Engineer: What surface does this minibinder cover on its target, the tRNA threonylcarbamoyladenosine biosynthesis protein TsaE from Gammaproteobacteria?

The target sequence is: MTGPAVQLIDEAATVAHGRAFAKRLTAGQIVYLEGALGAGKTTWVKGLLSGLGYAGVVTSPTFTLVECYTLPQLTLCHFDLYRLQDPQELEMIGFRDYLSPTALCCIEWPQRGVGALPRADWVLEFRHHEQGGRTLCCSRQKV

The 64-residue starting binder is: RERLSAAELRRRMRRNFREFRRRIREALAAAGPDGREQRRADRRARLHFYRLNEPLYEQLKALQ

Analyst: It covers a hydrophobic patch edged with charges. The target's Phe63, Leu65, Val66, Met92 and Ile93 offer nonpolar surface, while its Glu67, Arg83, Glu89 and Asp97 offer polar partners. Two binder helices lie across this patch. All structures and binding effects here are predicted by computation, and none is measured. Each mutant is compared with the reference, meaning the best design so far.

Engineer: What happens with the binder mutations Arg14Asn and Arg25Ala?

Analyst: They are predicted to weaken binding greatly. In the first helix, Arg14 forms a salt bridge with the target's Asp97, while Arg25 pairs with its Glu67 and rests against its Thr64. The mutant cannot be placed reliably. Leaving those acids without their partners is a plausible cause, but neither mutation is tested alone.

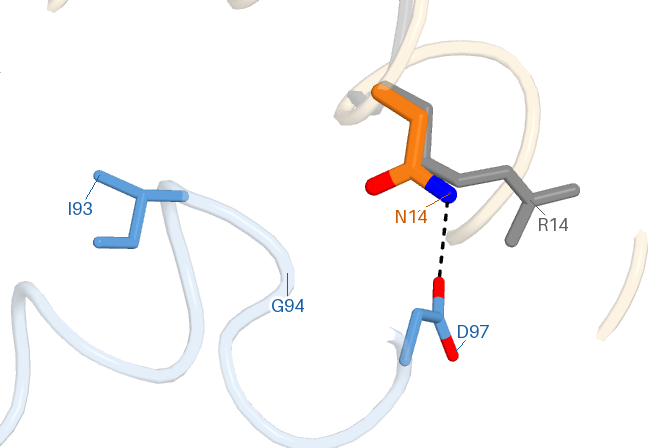
Arg14Asn is shown near target Ile93, Gly94 and Asp97, with the old side chain gray, the new one orange and target residues blue. Here and below, any dashes link polar atoms that lie close in one sampled model; some don't hold up in repeat predictions, and the text doesn't count them.

Engineer: And Asp42Gln with Arg46Val, in the second helix?

Analyst: That pair is predicted to be strongly deleterious. Asp42 lies against the target's Phe63 and forms a salt bridge with its Arg83, which the binder's Arg46 also touches. No dependable arrangement emerges for the mutant. Valine is short and a poor helix former, which may contribute.

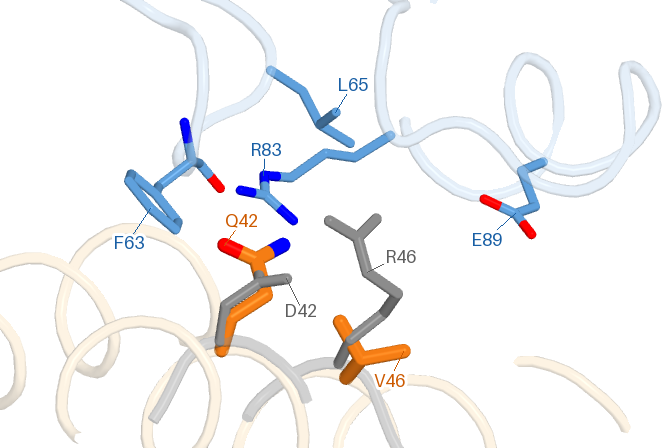
Arg46Val and Asp42Gln appear with target Phe63, Leu65, Arg83 and Glu89.

Engineer: How do Arg10Met and Phe17Tyr fare?

Analyst: Binding is predicted to weaken sharply. Arg10 sits near the target's Arg96, so removing its charge looks harmless. Phe17, however, nestles against target Leu65, Val66 and Ile93, where a tyrosine hydroxyl could be costly to bury. That remains an inference, since the mutant's position is uncertain.

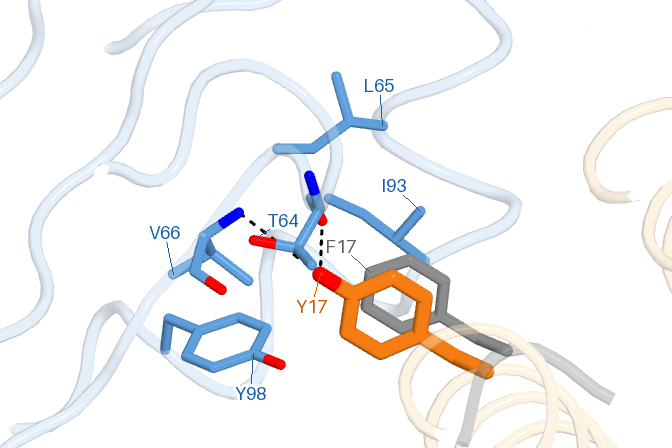
Phe17Tyr is shown among target Leu65, Val66, Ile93 and Tyr98.

Engineer: What about Phe17Met, Gln38Leu, Arg39Ala and Phe49Gly?

Analyst: Together they are predicted to be highly deleterious. Phe17 and Phe49 both meet the target's Ile93, and Phe49 also covers its Met92. Gln38 leans on target Phe63, which Arg39 only grazes. The mutant has no trustworthy fit, perhaps because removing these rings hollows out the interface and glycine loosens the helix.

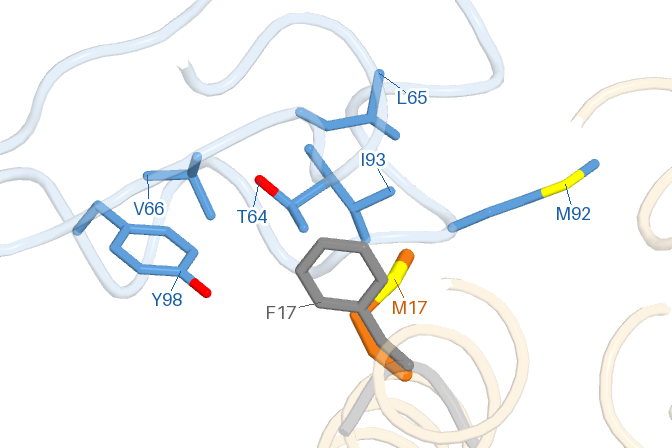
Phe17Met is overlaid on the earlier design's pose, beside target Leu65, Val66, Met92 and Ile93.

Engineer: Suppose the mutations are Leu28Phe, Arg39Lys, Asp42Gly and Phe49Val.

Analyst: They are predicted to weaken binding severely. The binder's Leu28 and Asp42 contact target Phe63, and its Phe49 covers target Met92 and Ile93. Glycine and valine would offer much less packing surface, but without a reliable complex the cause stays open.

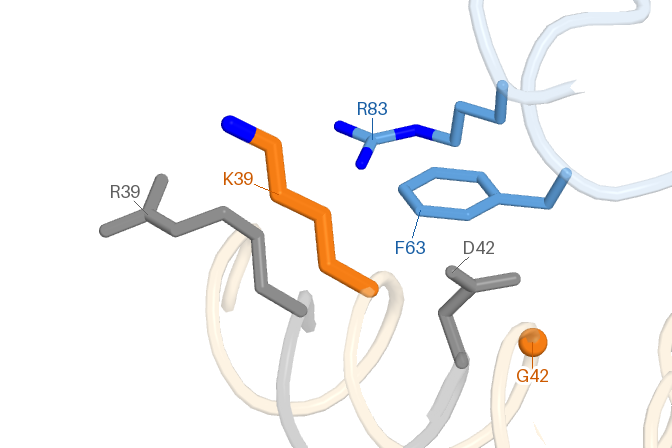
Arg39Lys and Asp42Gly are drawn with target Phe63 and Arg83.

Engineer: What do Ile24Met and Arg39Glu do?

Analyst: They are predicted to strengthen binding. Ile24 touches the target's Thr64, and the longer, flexible methionine also reaches its Phe63. Arg39 only brushes the target's like-charged Arg83, whereas glutamate forms a salt bridge with it. Either gain could account for the result, and both mutations enter the reference.

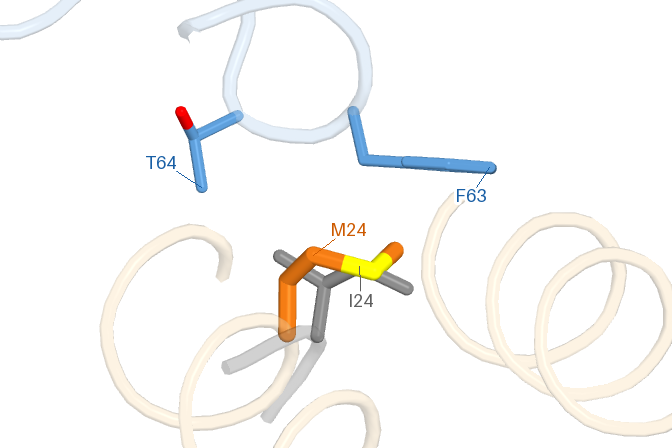
Ile24Met is shown beside target Phe63 and Thr64.

Engineer: From that reference, how about Arg21Val and Arg25Ile?

Analyst: The predicted effect is strongly deleterious. Arg21 lies along the target's Thr64 and Val66, and Arg25 pairs with its Glu67. The mutant's contacts cannot be assigned. Valine and isoleucine side chains cannot form hydrogen bonds, so this edge may prefer longer, polar residues.

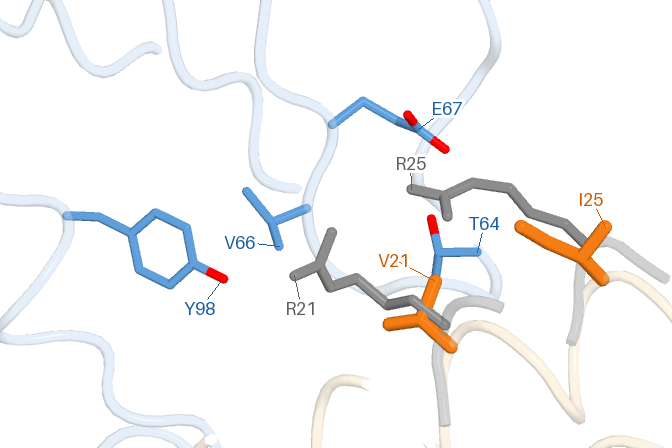
Arg21Val and Arg25Ile appear near target Thr64, Val66 and Glu67.

Engineer: And Met13Ile, Gln38Trp, Phe49Tyr and Tyr50Arg?

Analyst: This mutant is predicted to weaken binding. Trp38 adds contact with target Arg83, and Tyr49 hydrogen-bonds to target Glu89. Arg50 leaves the target's Met92, bonding to its Gln85 and pairing with its Asp86 and Glu89. Meanwhile, Ile13 scarcely reaches target Met92, and binder Phe17, Phe20 and Met24 lose target Tyr98, Thr64 and Phe63, respectively. The new polar contacts apparently do not repay the lost packing.

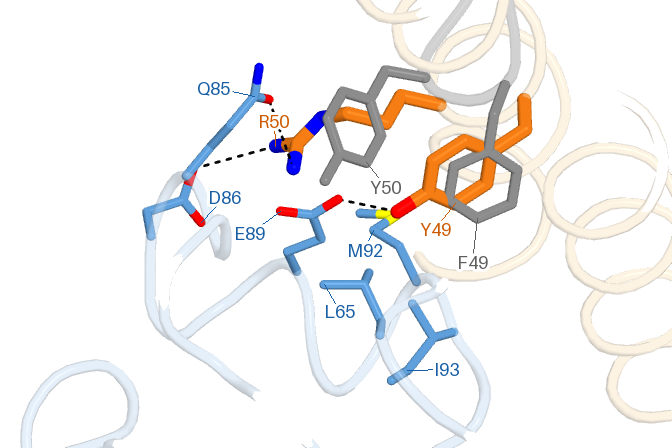
Tyr50Arg and Phe49Tyr are shown with target Gln85, Asp86, Glu89 and Met92.

Engineer: What comes of Met24Gln with Asp42Asn?

Analyst: Much weaker binding is predicted. Met24 covers the target's Phe63 and Thr64, while Asp42 meets its Phe63 and Arg83. The amides are similar in size to what they replace, but one adds polarity and the other removes charge. With no settled placement, their effects cannot be separated.

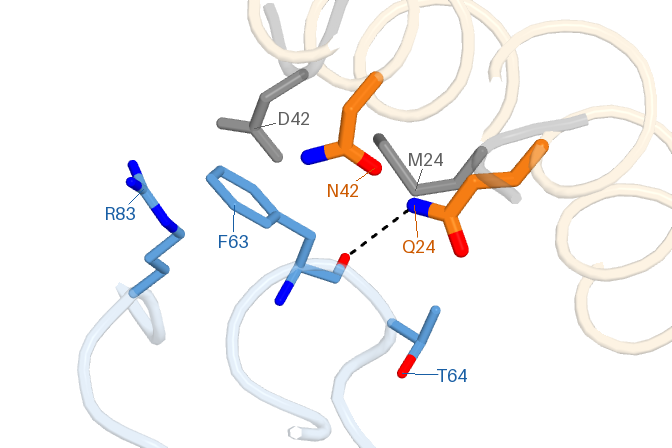
Met24Gln and Asp42Asn appear beside target Phe63, Thr64 and Arg83.

Engineer: What if Phe17Tyr is paired with Asp42Leu?

Analyst: That is predicted to be severely deleterious. In the reference, Phe17 contacts target Leu65, Val66, Ile93 and Tyr98, and Asp42 pairs with target Arg83. Both mutants carrying Tyr17 lack a credible bound position, which casts suspicion on the hydroxyl, although leucine may also suit the target's arginine poorly.

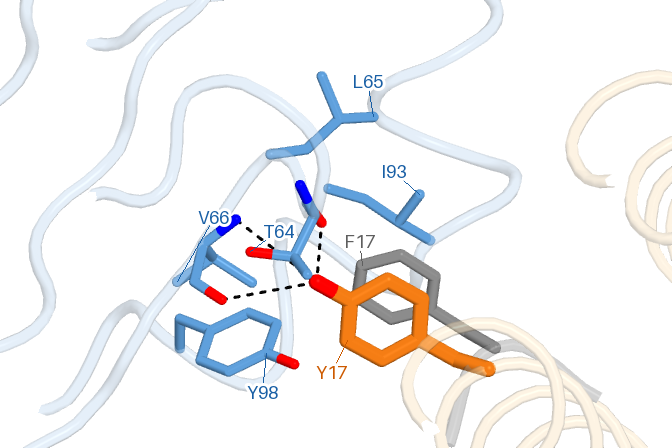
Phe17Tyr is drawn with target Thr64, Leu65, Val66, Ile93 and Tyr98.

Engineer: How about Ser5Thr, Met13Phe, Gln38Leu and Tyr50Ile?

Analyst: They are predicted to weaken binding substantially. Binder position 5, in a loop, makes no lasting contact either way, and Leu38 keeps target Phe63. Phe13 and Ile50 only skim target Met92, and the hydrogen bond from Tyr50 to target Glu89 disappears. Binder Phe20 and Met24 also slip off target Thr64, although Phe20 and Arg46 gain other contacts. No single change clearly explains so large a drop.

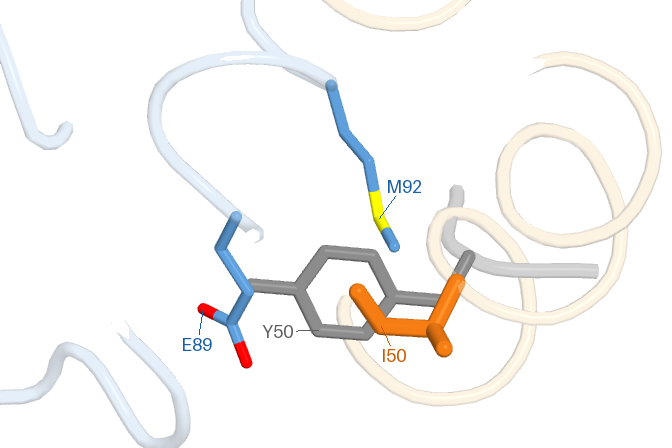
Tyr50Ile is shown near target Glu89 and Met92.

Engineer: And Arg25His, Gln38Tyr, Asn53Met and Glu54Val?

Analyst: This combination is predicted to be strongly deleterious. His25 still engages target Glu67, now by a hydrogen bond, but Tyr38 leaves target Phe63. Met53 touches the target's Met92 without the bond that asparagine makes to its backbone, and binder Val54 and Phe49 lose their packing there. A looser hold by the second helix may be responsible.

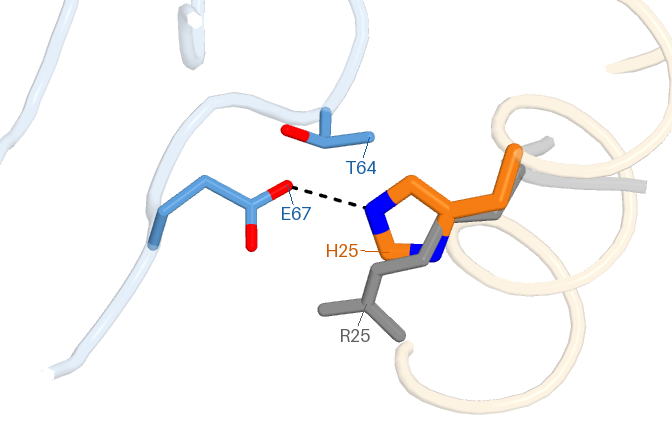
Arg25His appears with target Thr64 and Glu67.

Engineer: What is the result of Phe17His and Glu39Lys?

Analyst: Binding is predicted to weaken greatly. Histidine puts a smaller, polar ring where Phe17 meets the hydrophobic patch, and lysine puts a positive charge where Glu39 pairs with target Arg83. Both are plausible mismatches, though the modelled complex is too uncertain to show either.

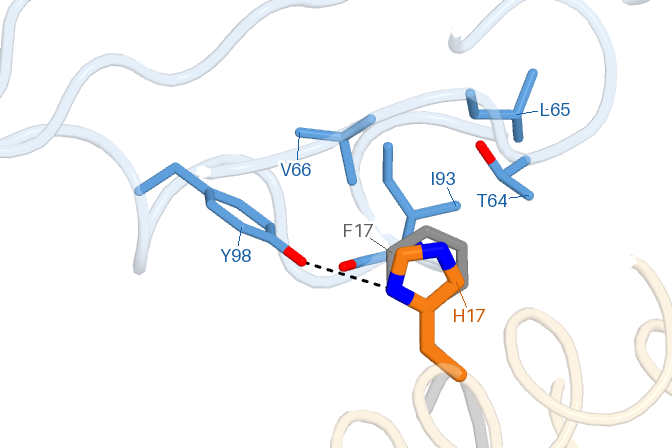
Phe17His is shown among target Leu65, Val66, Ile93 and Tyr98.

Engineer: How do Tyr50Leu and Tyr57Arg compare?

Analyst: They are predicted to be about neutral, so the reference stays. Leu50 keeps contact with target Met92 but gives up the hydrogen bond to target Glu89. Tyr57 rests on the target's Gln88, Glu91 and Met92; arginine hydrogen-bonds to the first, forms a salt bridge with the second and still touches the third. Gains and losses may cancel, or each may be small.

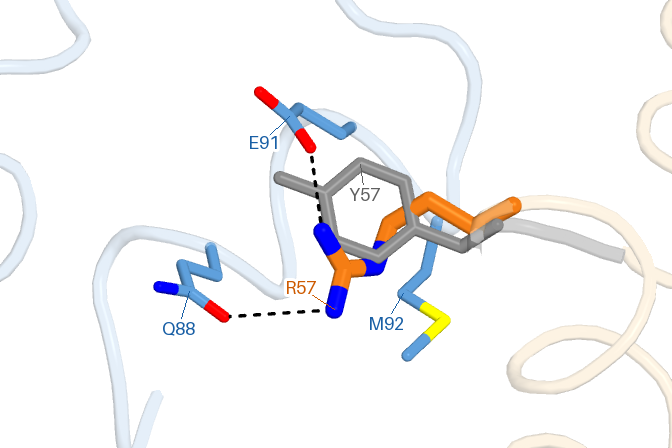
Tyr57Arg is drawn beside target Gln88, Glu91 and Met92.

Engineer: What about Phe20Trp, Arg25Lys, Glu39Arg and Glu54Arg?

Analyst: The set is predicted to be highly deleterious. Trp20 adds target Leu65, Lys25 retains the salt bridge to target Glu67, and Arg54 stays on target Met92. Arg39, however, forfeits the pairing with target Arg83. That charge reversal is a reasonable suspect, although binder Phe17 also loses target Tyr98 and binder Arg21 changes partners.

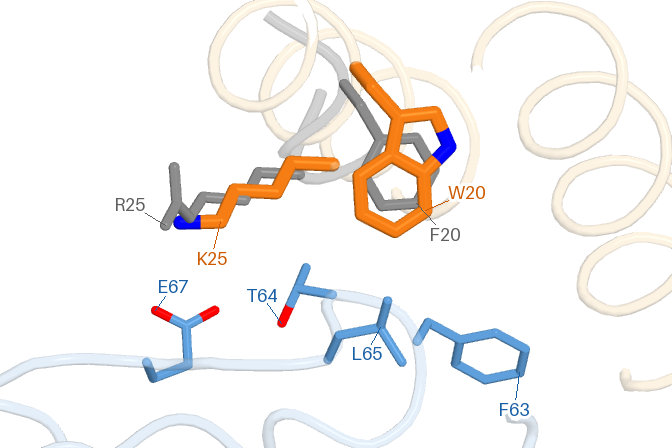
Phe20Trp and Arg25Lys appear with target Phe63, Thr64, Leu65 and Glu67.

Engineer: And Asp42Tyr with Tyr50Leu?

Analyst: This pair is predicted to be beneficial, and both join the reference. Tyr42 gives up the salt bridge but still lies against target Phe63 and Arg83. An aromatic ring can suit both a phenyl ring and arginine's flat charged group, which may distinguish it from glutamine, glycine, asparagine and leucine here. Leu50 loses target Glu89 and only grazes target Met92, so the Tyr50 contacts seem dispensable. Binder Phe20 gains target Leu65, while binder Arg46 bonds to target Gln85 and no longer crowds target Arg83.

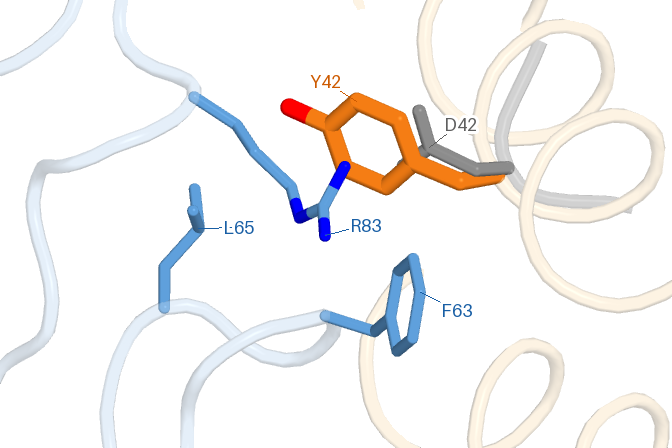
Asp42Tyr is shown with target Phe63, Leu65 and Arg83.

Engineer: What happens with Arg21Gln, Arg25His, Arg46Lys and Glu54Ile?

Analyst: They are predicted to strengthen binding, and all are carried forward. Where Arg21 rests against target Thr64 and Val66, glutamine hydrogen-bonds to their backbone. His25 replaces the salt bridge to target Glu67 with a hydrogen bond. Lys46 loses target Gln85 but keeps the pairing with target Glu89, and Ile54 stays on target Met92, where binder Asn53 now packs too. The backbone bonds may help offset some packing lost by binder Phe17 and Met24, but no mutation is isolated.

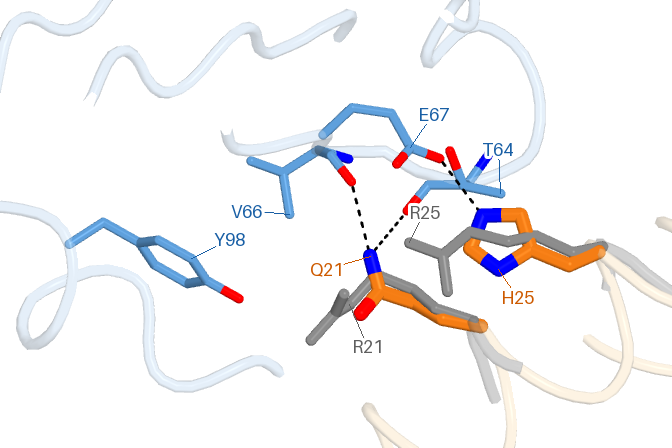
Arg21Gln and Arg25His appear beside target Thr64, Val66 and Glu67.

Engineer: Which design is best overall?

Analyst: This last reference, which is predicted to bind far more strongly than the start. It carries Arg21Gln, Ile24Met, Arg25His, Arg39Glu, Asp42Tyr, Arg46Lys, Tyr50Leu and Glu54Ile.

Its sequence is: RERLSAAELRRRMRRNFREFQRRMHEALAAAGPDGREQERAYRRAKLHFLRLNIPLYEQLKALQ

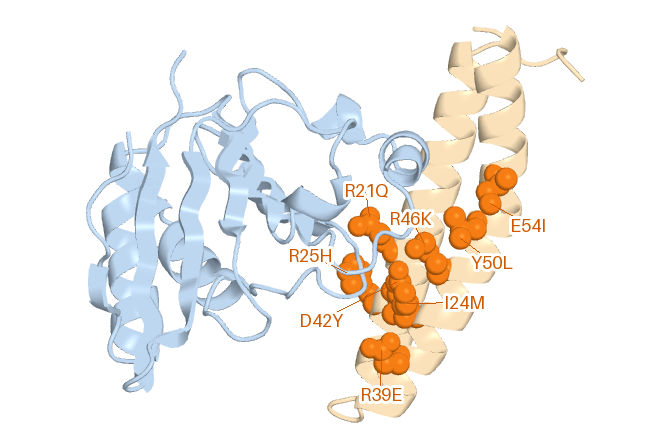
The final complex shows the target in pale blue and the binder in pale orange, with side chains that differ from the start as orange spheres.

Engineer: So what does this target want from a binder?

Analyst: The predictions favor a hydrophobic center, with binder Phe17 and Phe49 covering target Leu65, Val66, Met92 and Ile93. Binder Met24, Leu28, Gln38 and Tyr42 surround target Phe63, while binder Asn53, Ile54 and Tyr57 hold target Met92, the asparagine bonding to its backbone.

At the rim they favor matched polar partners: binder Glu39 for target Arg83, and binder Arg10, Arg14 and Lys46 for target Glu91, Asp97 and Glu89, respectively. Binder Gln21 and His25 supply hydrogen bonds to the target's backbone and Glu67.

They disfavor mutants that replace Phe17, shrink Phe49, return a positive charge to position 39 or put aliphatic side chains at positions 21 and 25. Extra salt bridges do not appear to guarantee a gain when packing is lost. Since every mutant combines mutations, these preferences for single positions remain inferences.